The target is the tail terminator from an unclassified Caudoviricetes phage.

Target sequence: MSRAVVYDAILADGQLGMDDITFDAGNVKVNYDGDQRPNDRMFIVLRWEAPDIDLRGDDSTIRKGGHHLSVWVHMYQEFSTDFTRIDKVIDALDKLLVDIIDRPGSDGRTLVMVEPEGHSRDLRDVTYETFCRSASYKVLSRAT

Starting nanobody, numbered sequentially rather than by an antibody scheme: EVQLVESGGGLVQAGGSLRLSCVASGITFGDNPVAWYRQPPGNERDWVATIAGLATGYADSVKGRFTVSRDNAKNTLYLQMNSLEPEDTATYYCWDQNHKIWGQGTLVTVSS

A model of the two together, with the target as the first chain:
């Protein structure tokens, strides 16, 4: 299940990559678990967890499921060892995702709440041979 | 043979407005990410605005003055440019992000 509002907002932010990195459909993935790392020197993986039914209520915003989203920013280890690039993308994501509340998405859902839940430490993904960090959010949406 | 054709450029005085269009053929824009870039004289191509689905994004230099939009019935991307400044002088290009195709460009000249 994809949250189009979040995915589309990331693709619509042409400054997110800074310098000469452009984030597009080739390097922004949803729930990616492929054997090969996505192309280019940096990539983003959106990981949506199963809906949290604890937010049930009427047909309003409270009744529809809450999701936990983690956004993983990867940088090829041979491209750079400087986490500053990852940190800037993470900081930009925090600002971007708060700004899209109440905007309808192409999937027929509207984001109602985006609550940041923190960042991971500096990590290394040994399978993809990348440096990475994640930002976590609690996300609530409803039918538009 | 996908083509993107920009139009609407021209000469305008500072403070004026222009509306650029980009018509696609061979593909349907739909919800796909499409963008405007500009290349000022003697400079590299800079990102201006993107629409992806219903989401829009803008470079800081144009926020509040430019509006990107899309009319899927006409398969056309628009850029409404208001409060134009001499620094907005550039060739404006349409970019289809998924097919990695550029348009030919349309020249905008903003005089003082």
């Amino acid at each position: 299940m994809s949250r189009a509002v979040v995915y589309d907002a990331i693709l619509a932010d042409g400054q997110l990559g800074m310098d000469d990195i452009t984030f597009d459909a080739g390097n922004v993935k949803v729930n990616y678990d492929g054997d090969q790392r996505p192309n280019d020197r940096m990539f983003i993986v959106l990981r949506w967890e199963a809906p949290d039914i604890d937010l049930r209520g009427d047909d309003s915003t409270i009744r529809k499921g809450g999701h936990h989203l983690s956004v993983w920013v990867h940088m090829y280890q041979e491209f750079s060892t400087d986490f500053t690039r990852i940190d800037k993308v993470i900081d930009a994501l925090d600002k971007l995702l708060v700004d899209i509340i109440d905007r309808p998405g192409s999937d027929g859902r509207t984001l109602v709440m985006v609550e940041p839940e923190g960042h991971s430490r500096d990590l290394r993904d040994v399978t993809y041979e990348t440096f990475c960090r994640s930002a976590s959010y609690k996300v609530l949406s409803r039918a538009t | 043979e996908v083509q993107l054709v920009e139009s609407g450029g021209g000469l305008v005085q500072a403070g004026g407005s222009l509306r650029l269009s980009c018509v696609a053929s061979g593909i349907t824009f739909g919800d796909n990410p499409v963008a405007w870039y500009r290349q000022p004289p003697g400079n590299e191509r800079d990102w201006v605005a993107t629409i992806a689905g219903l989401a829009t994004g803008y470079a800081d230099s144009v926020k509040g003055r430019f509006t990107v939009s899309r009319d899927n019935a006409k398969n056309t991307l628009y850029l409404q440019m208001n409060s134009l400044e001499p620094e907005d002088t550039a060739t404006y290009y349409c970019w289809d992000q998924n097919h990695k195709i550029w348009g030919q460009g349309t020249l905008v000249t903003v005089s003082s």

All structures and binding effects here are computed predictions, and none is measured.

## Design 1: A52T

Ala52, in the binder's CDR2, rests against target Asp8, Leu11 and Ala12. With threonine there, predicted binding is sharply reduced, and the model finds no reliable placement for the nanobody. The space against this target helix probably fits a methyl group but not a branched side chain.

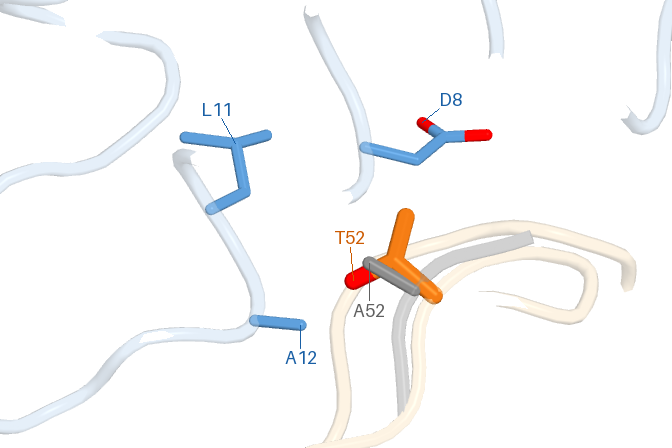
A52T overlaid on the starting pose, with the old side chain gray, the new one orange, and target Asp8, Leu11 and Ala12 blue. Each close-up shows one of several predicted models, with close polar atoms joined by dashes; the text goes by what most predictions agree on, which may be fewer bonds.

## Design 2: T56P

Thr56 of the starting CDR2 only grazes target Ala12 and Arg103. The proline version outperforms the start in silico and becomes the current lead.

Pro56 makes the same faint contacts, but elsewhere the backbone of binder Asp60 gains a hydrogen bond to target Gln15, while binder Gln97 loses one to the backbone of target Phe23. Proline restricts backbone rotation, so the benefit may come from holding CDR2 in a suitable shape.

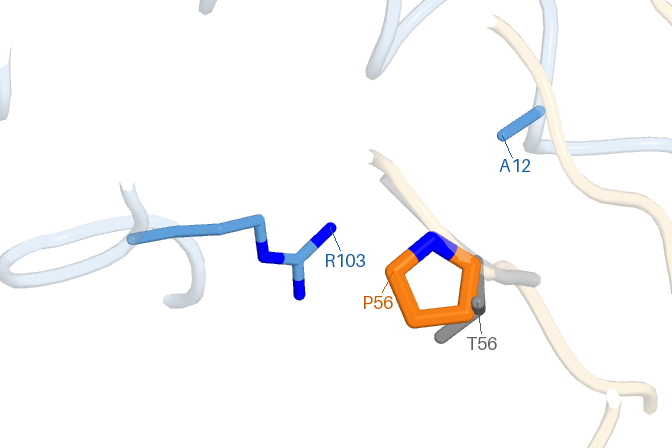
T56P beside target Ala12 and Arg103.

## Design 3: P56Y

Tyrosine replaces the new Pro56, which lightly touches target Ala12 and Arg103. The predicted effect is strongly negative, and no convincing complex emerges. Losing proline's constraint and adding a large ring could both contribute.

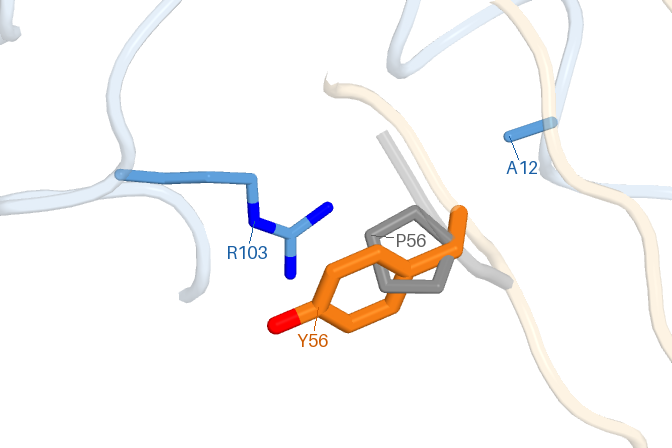
P56Y overlaid on the lead's pose near target Ala12 and Arg103.

## Design 4: P56I

The same proline, at the edge of target Ala12 and Arg103, becomes isoleucine. This design underperforms the current lead by a wide margin in silico, with no dependable pose. Together with tyrosine, it suggests that position 56 favors a compact residue over hydrophobic bulk.

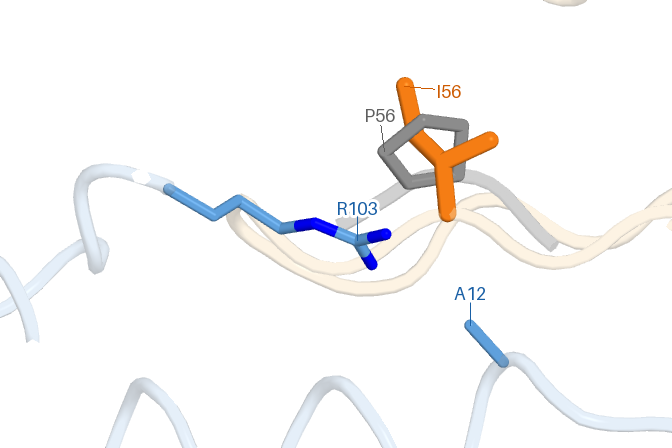
P56I overlaid near target Ala12 and Arg103.

## Design 5: G53F+A59L

In CDR2, Gly53 brushes target Asp8 and Ala59 brushes target Gln15. With both enlarged, the nanobody is much less likely to bind, by the model, and its position is uncertain. Phenylalanine may crowd the helix, but either edit could be responsible.

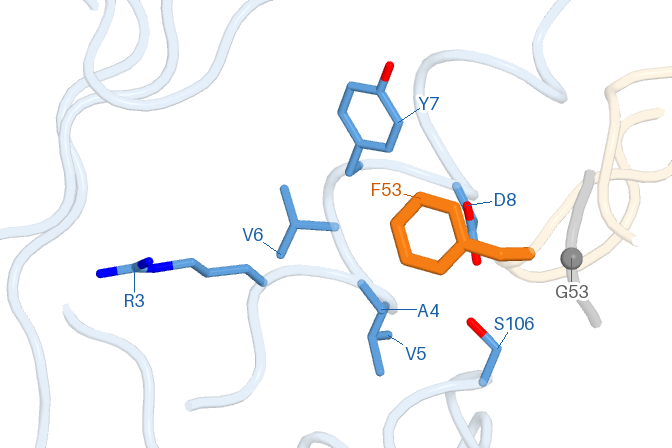
G53F overlaid beside target Arg3 through Asp8, and Ser106.

## Design 6: Q97V

Gln97, in CDR3, lies against target Asp24 in the current lead. Valine is predicted to be highly deleterious, leaving no settled binding mode. A short nonpolar branch is plausibly a poor substitute for a long polar side chain beside a carboxylate.

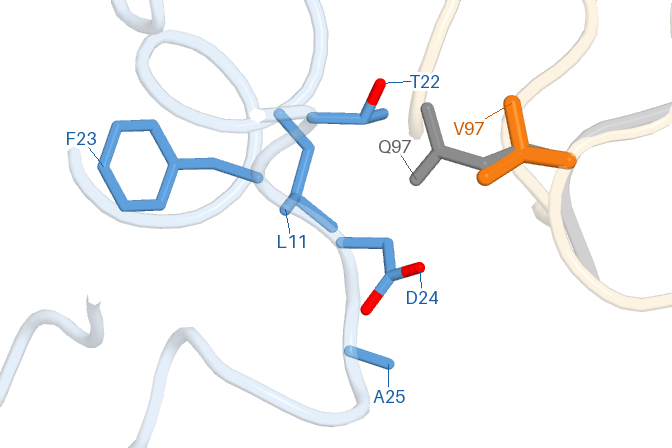
Q97V overlaid near target Leu11 and Thr22 through Ala25.

## Design 7: T50V+G53L

Binder Thr50 sits against target Ala12, while Gly53 just reaches target Asp8. Predicted binding is greatly reduced for the pair, and the complex is poorly defined. Valine keeps threonine's shape but drops its hydroxyl, and leucine adds bulk where there is no side chain. Their effects cannot be separated here.

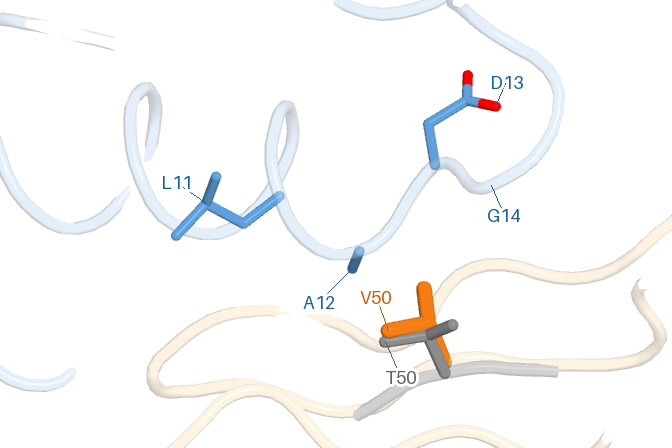
T50V overlaid beside target Leu11 through Gly14.

## Design 8: A52L

Leucine takes the place of binder Ala52 against target Asp8, Leu11 and Ala12. The design badly underperforms in silico and cannot be placed reliably. Since nonpolar leucine fares like polar threonine, size looks like the problem.

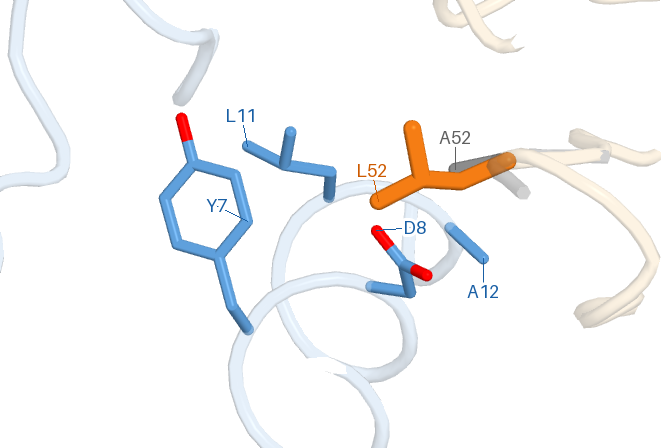
A52L overlaid against target Tyr7, Asp8, Leu11 and Ala12.

## Design 9: G53P

Binder Gly53, in marginal contact with target Asp8, now changes alone. The predicted effect is large and negative, with no trustworthy pose. Glycine allows backbone angles that proline forbids, so the loop may need that freedom, or simply the empty space.

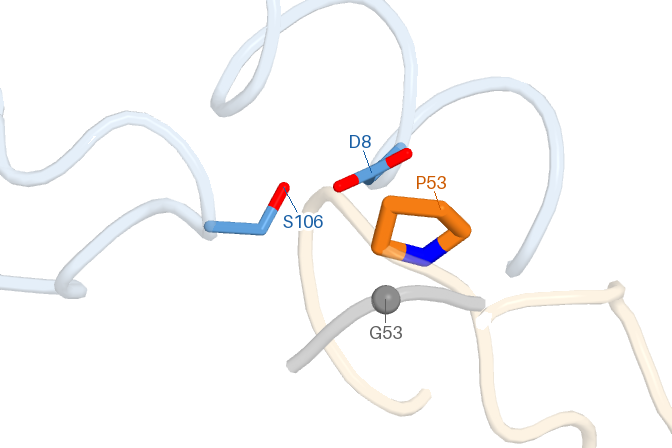
G53P overlaid near target Asp8 and Ser106.

## Design 10: T50R+N98G

These edits change binder Thr50, which contacts target Ala12, and CDR3's Asn98, which skims target Ala25. By the model, the result is far less likely to bind, and it has no clear orientation. Arginine may be too long for the site and glycine may loosen CDR3, though neither is tested alone.

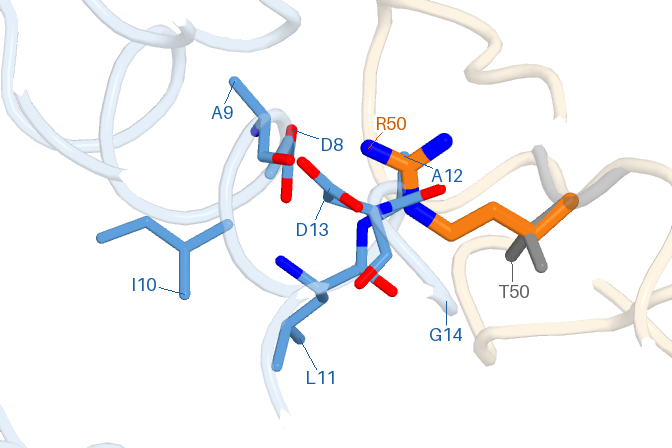
T50R overlaid along target Asp8 through Gly14.

## Design 11: Q97I

Isoleucine replaces binder Gln97 next to target Asp24. Predicted binding is heavily reduced, and the model settles on no interface. Being larger than valine does not help, which supports the idea that this spot prefers a polar or more flexible residue.

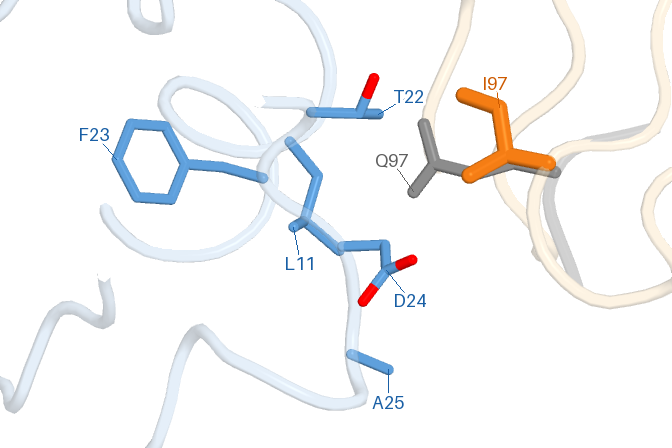
Q97I overlaid near target Leu11 and Thr22 through Ala25.

## Design 12: G53K+L54G

Binder Gly53 grazes target Asp8, and its neighbor Leu54 leans on the target loop at Gly105 and Ser106. The combination is predicted to be severely deleterious and gives no credible complex. Lysine could in principle pair with the aspartate, but any such gain seems outweighed by replacing the glycine, removing leucine's packing, or both.

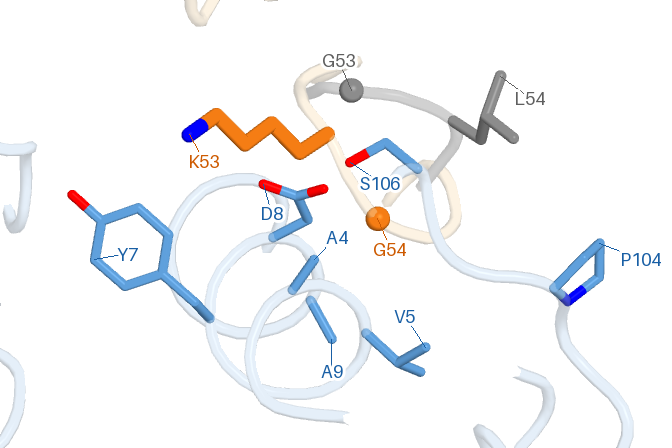
G53K+L54G overlaid near target Asp8, Pro104 and Ser106.

## Design 13: P33V

Pro33, in CDR1, rests on target Leu11. Valine is predicted to be about neutral, so the current lead keeps its proline. Val33 touches the same leucine, suggesting that a small hydrophobic surface matters more here than the ring itself.

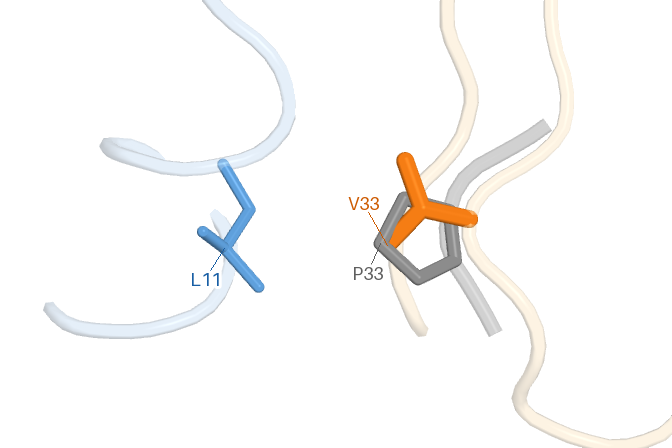
P33V beside target Leu11.

## Design 14: G53A+L54S

Small residues replace binder Gly53, near target Asp8, and binder Leu54, against target Gly105 and Ser106. In silico, this design greatly underperforms the current lead, and its placement is unresolved. Even a methyl may be too much at position 53, although trading leucine for a short polar serine could equally explain it.

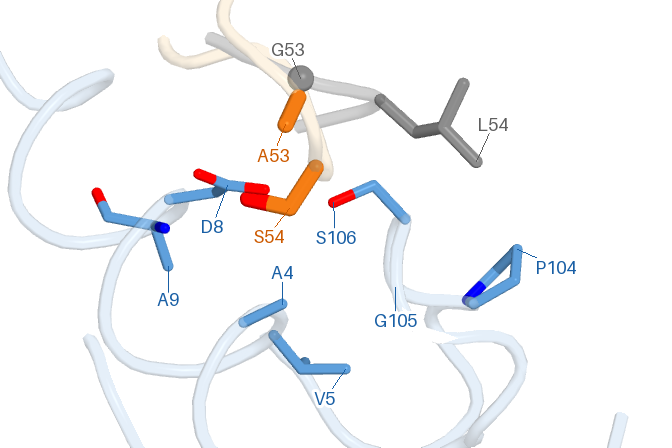
G53A+L54S overlaid near target Asp8 and Pro104 through Ser106.

## Design 15: A52R

Binder Ala52, nestled among target Asp8, Leu11 and Ala12, becomes arginine. Binding is much less likely, by the model, and no firm pose appears. A salt bridge to the aspartate is conceivable, but as with threonine and leucine, there is probably no room.

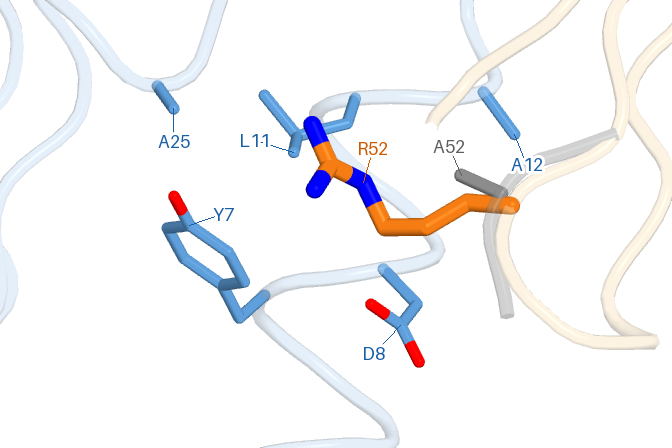
A52R overlaid near target Tyr7, Asp8, Leu11, Ala12 and Ala25.

## Design 16: A59H+N98L

Binder Ala59 and Asn98 make only glancing contact with target Gln15 and Ala25, respectively. Predicted binding is improved, and both edits join T56P in the current lead.

His59 now lies against target Gln15 and hydrogen-bonds to it, while Leu98 has no consistent target contact. Histidine offers more reach than alanine, and its ring can donate or accept a hydrogen bond, which suits a glutamine. That is a plausible source of the gain, but neither edit is isolated, and Leu98 could act indirectly through CDR3.

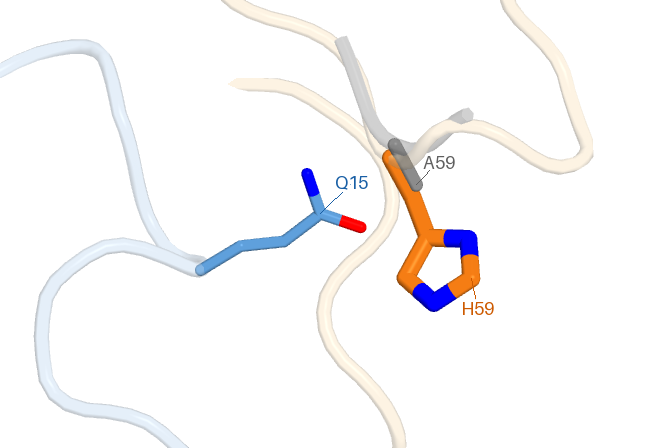
A59H beside target Gln15.

## Design 17: A55I

Ala55, in CDR2, touches target Asp8 in the current lead. The predicted effect of isoleucine is positive, and the edit is kept.

Ile55 retains that contact and also reaches target Val5, Ala9 and Arg103. It probably fills space between the helix and the neighboring loop, where nonpolar side chains and arginine's aliphatic stem suit a larger hydrophobe. Binder Lys63 also ends up close to target Lys95, a potential repulsion that does not cancel the predicted gain.

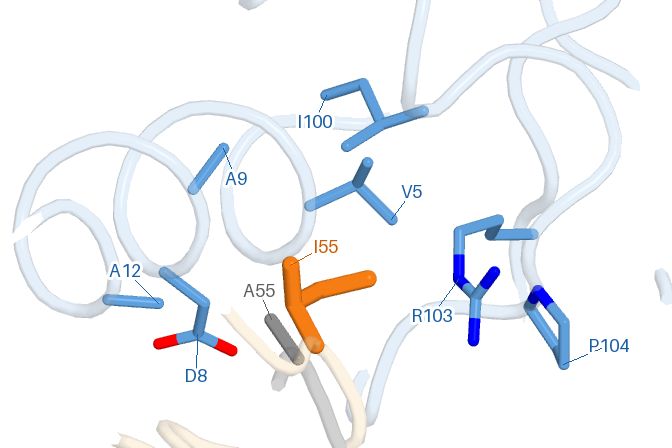
A55I among target Val5, Asp8, Ala9, Ala12, Ile100, Arg103 and Pro104.

## The final design and what the target wants

The best design overall is T56P+A59H+N98L+A55I, which far outperforms the start in silico and has a confidently modelled interface.

Final sequence: EVQLVESGGGLVQAGGSLRLSCVASGITFGDNPVAWYRQPPGNERDWVATIAGLIPGYHDSVKGRFTVSRDNAKNTLYLQMNSLEPEDTATYYCWDQLHKIWGQGTLVTVSS

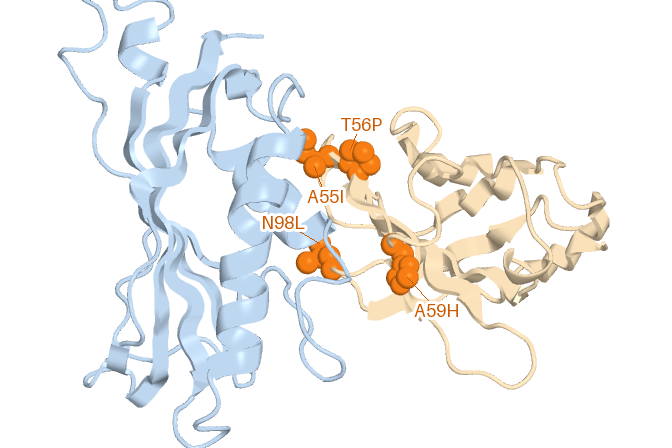
The final complex, with the target pale blue, the binder pale orange, and the side chains that differ from the start as orange spheres.

The predictions favor a CDR2 fitted closely to the target helix from Val5 to Ala12. That means a tiny alanine at binder position 52, a larger hydrophobe such as isoleucine at 55, and proline at 56. Gly53 is best kept, although only its proline replacement is tested alone. Binder Thr50, on target Ala12, and Leu54, now on target Pro104 and Ser106, also look worth keeping, but that evidence comes from paired edits.

Around this core, proline or valine at binder position 33 covers target Leu11, and the unedited framework Trp47 covers target Asp13 through Gln15. Polar target residues get polar partners: Gln15 hydrogen-bonds to binder His59 and the Asp60 backbone, while Asp24 contacts binder Gln97 and forms a salt bridge with binder Lys100.

The predictions argue against enlarging binder positions 52 or 53, putting bulky residues at 56, or placing branched hydrophobes at 97. They favor added bulk where the target appears to leave room for it, as at 55.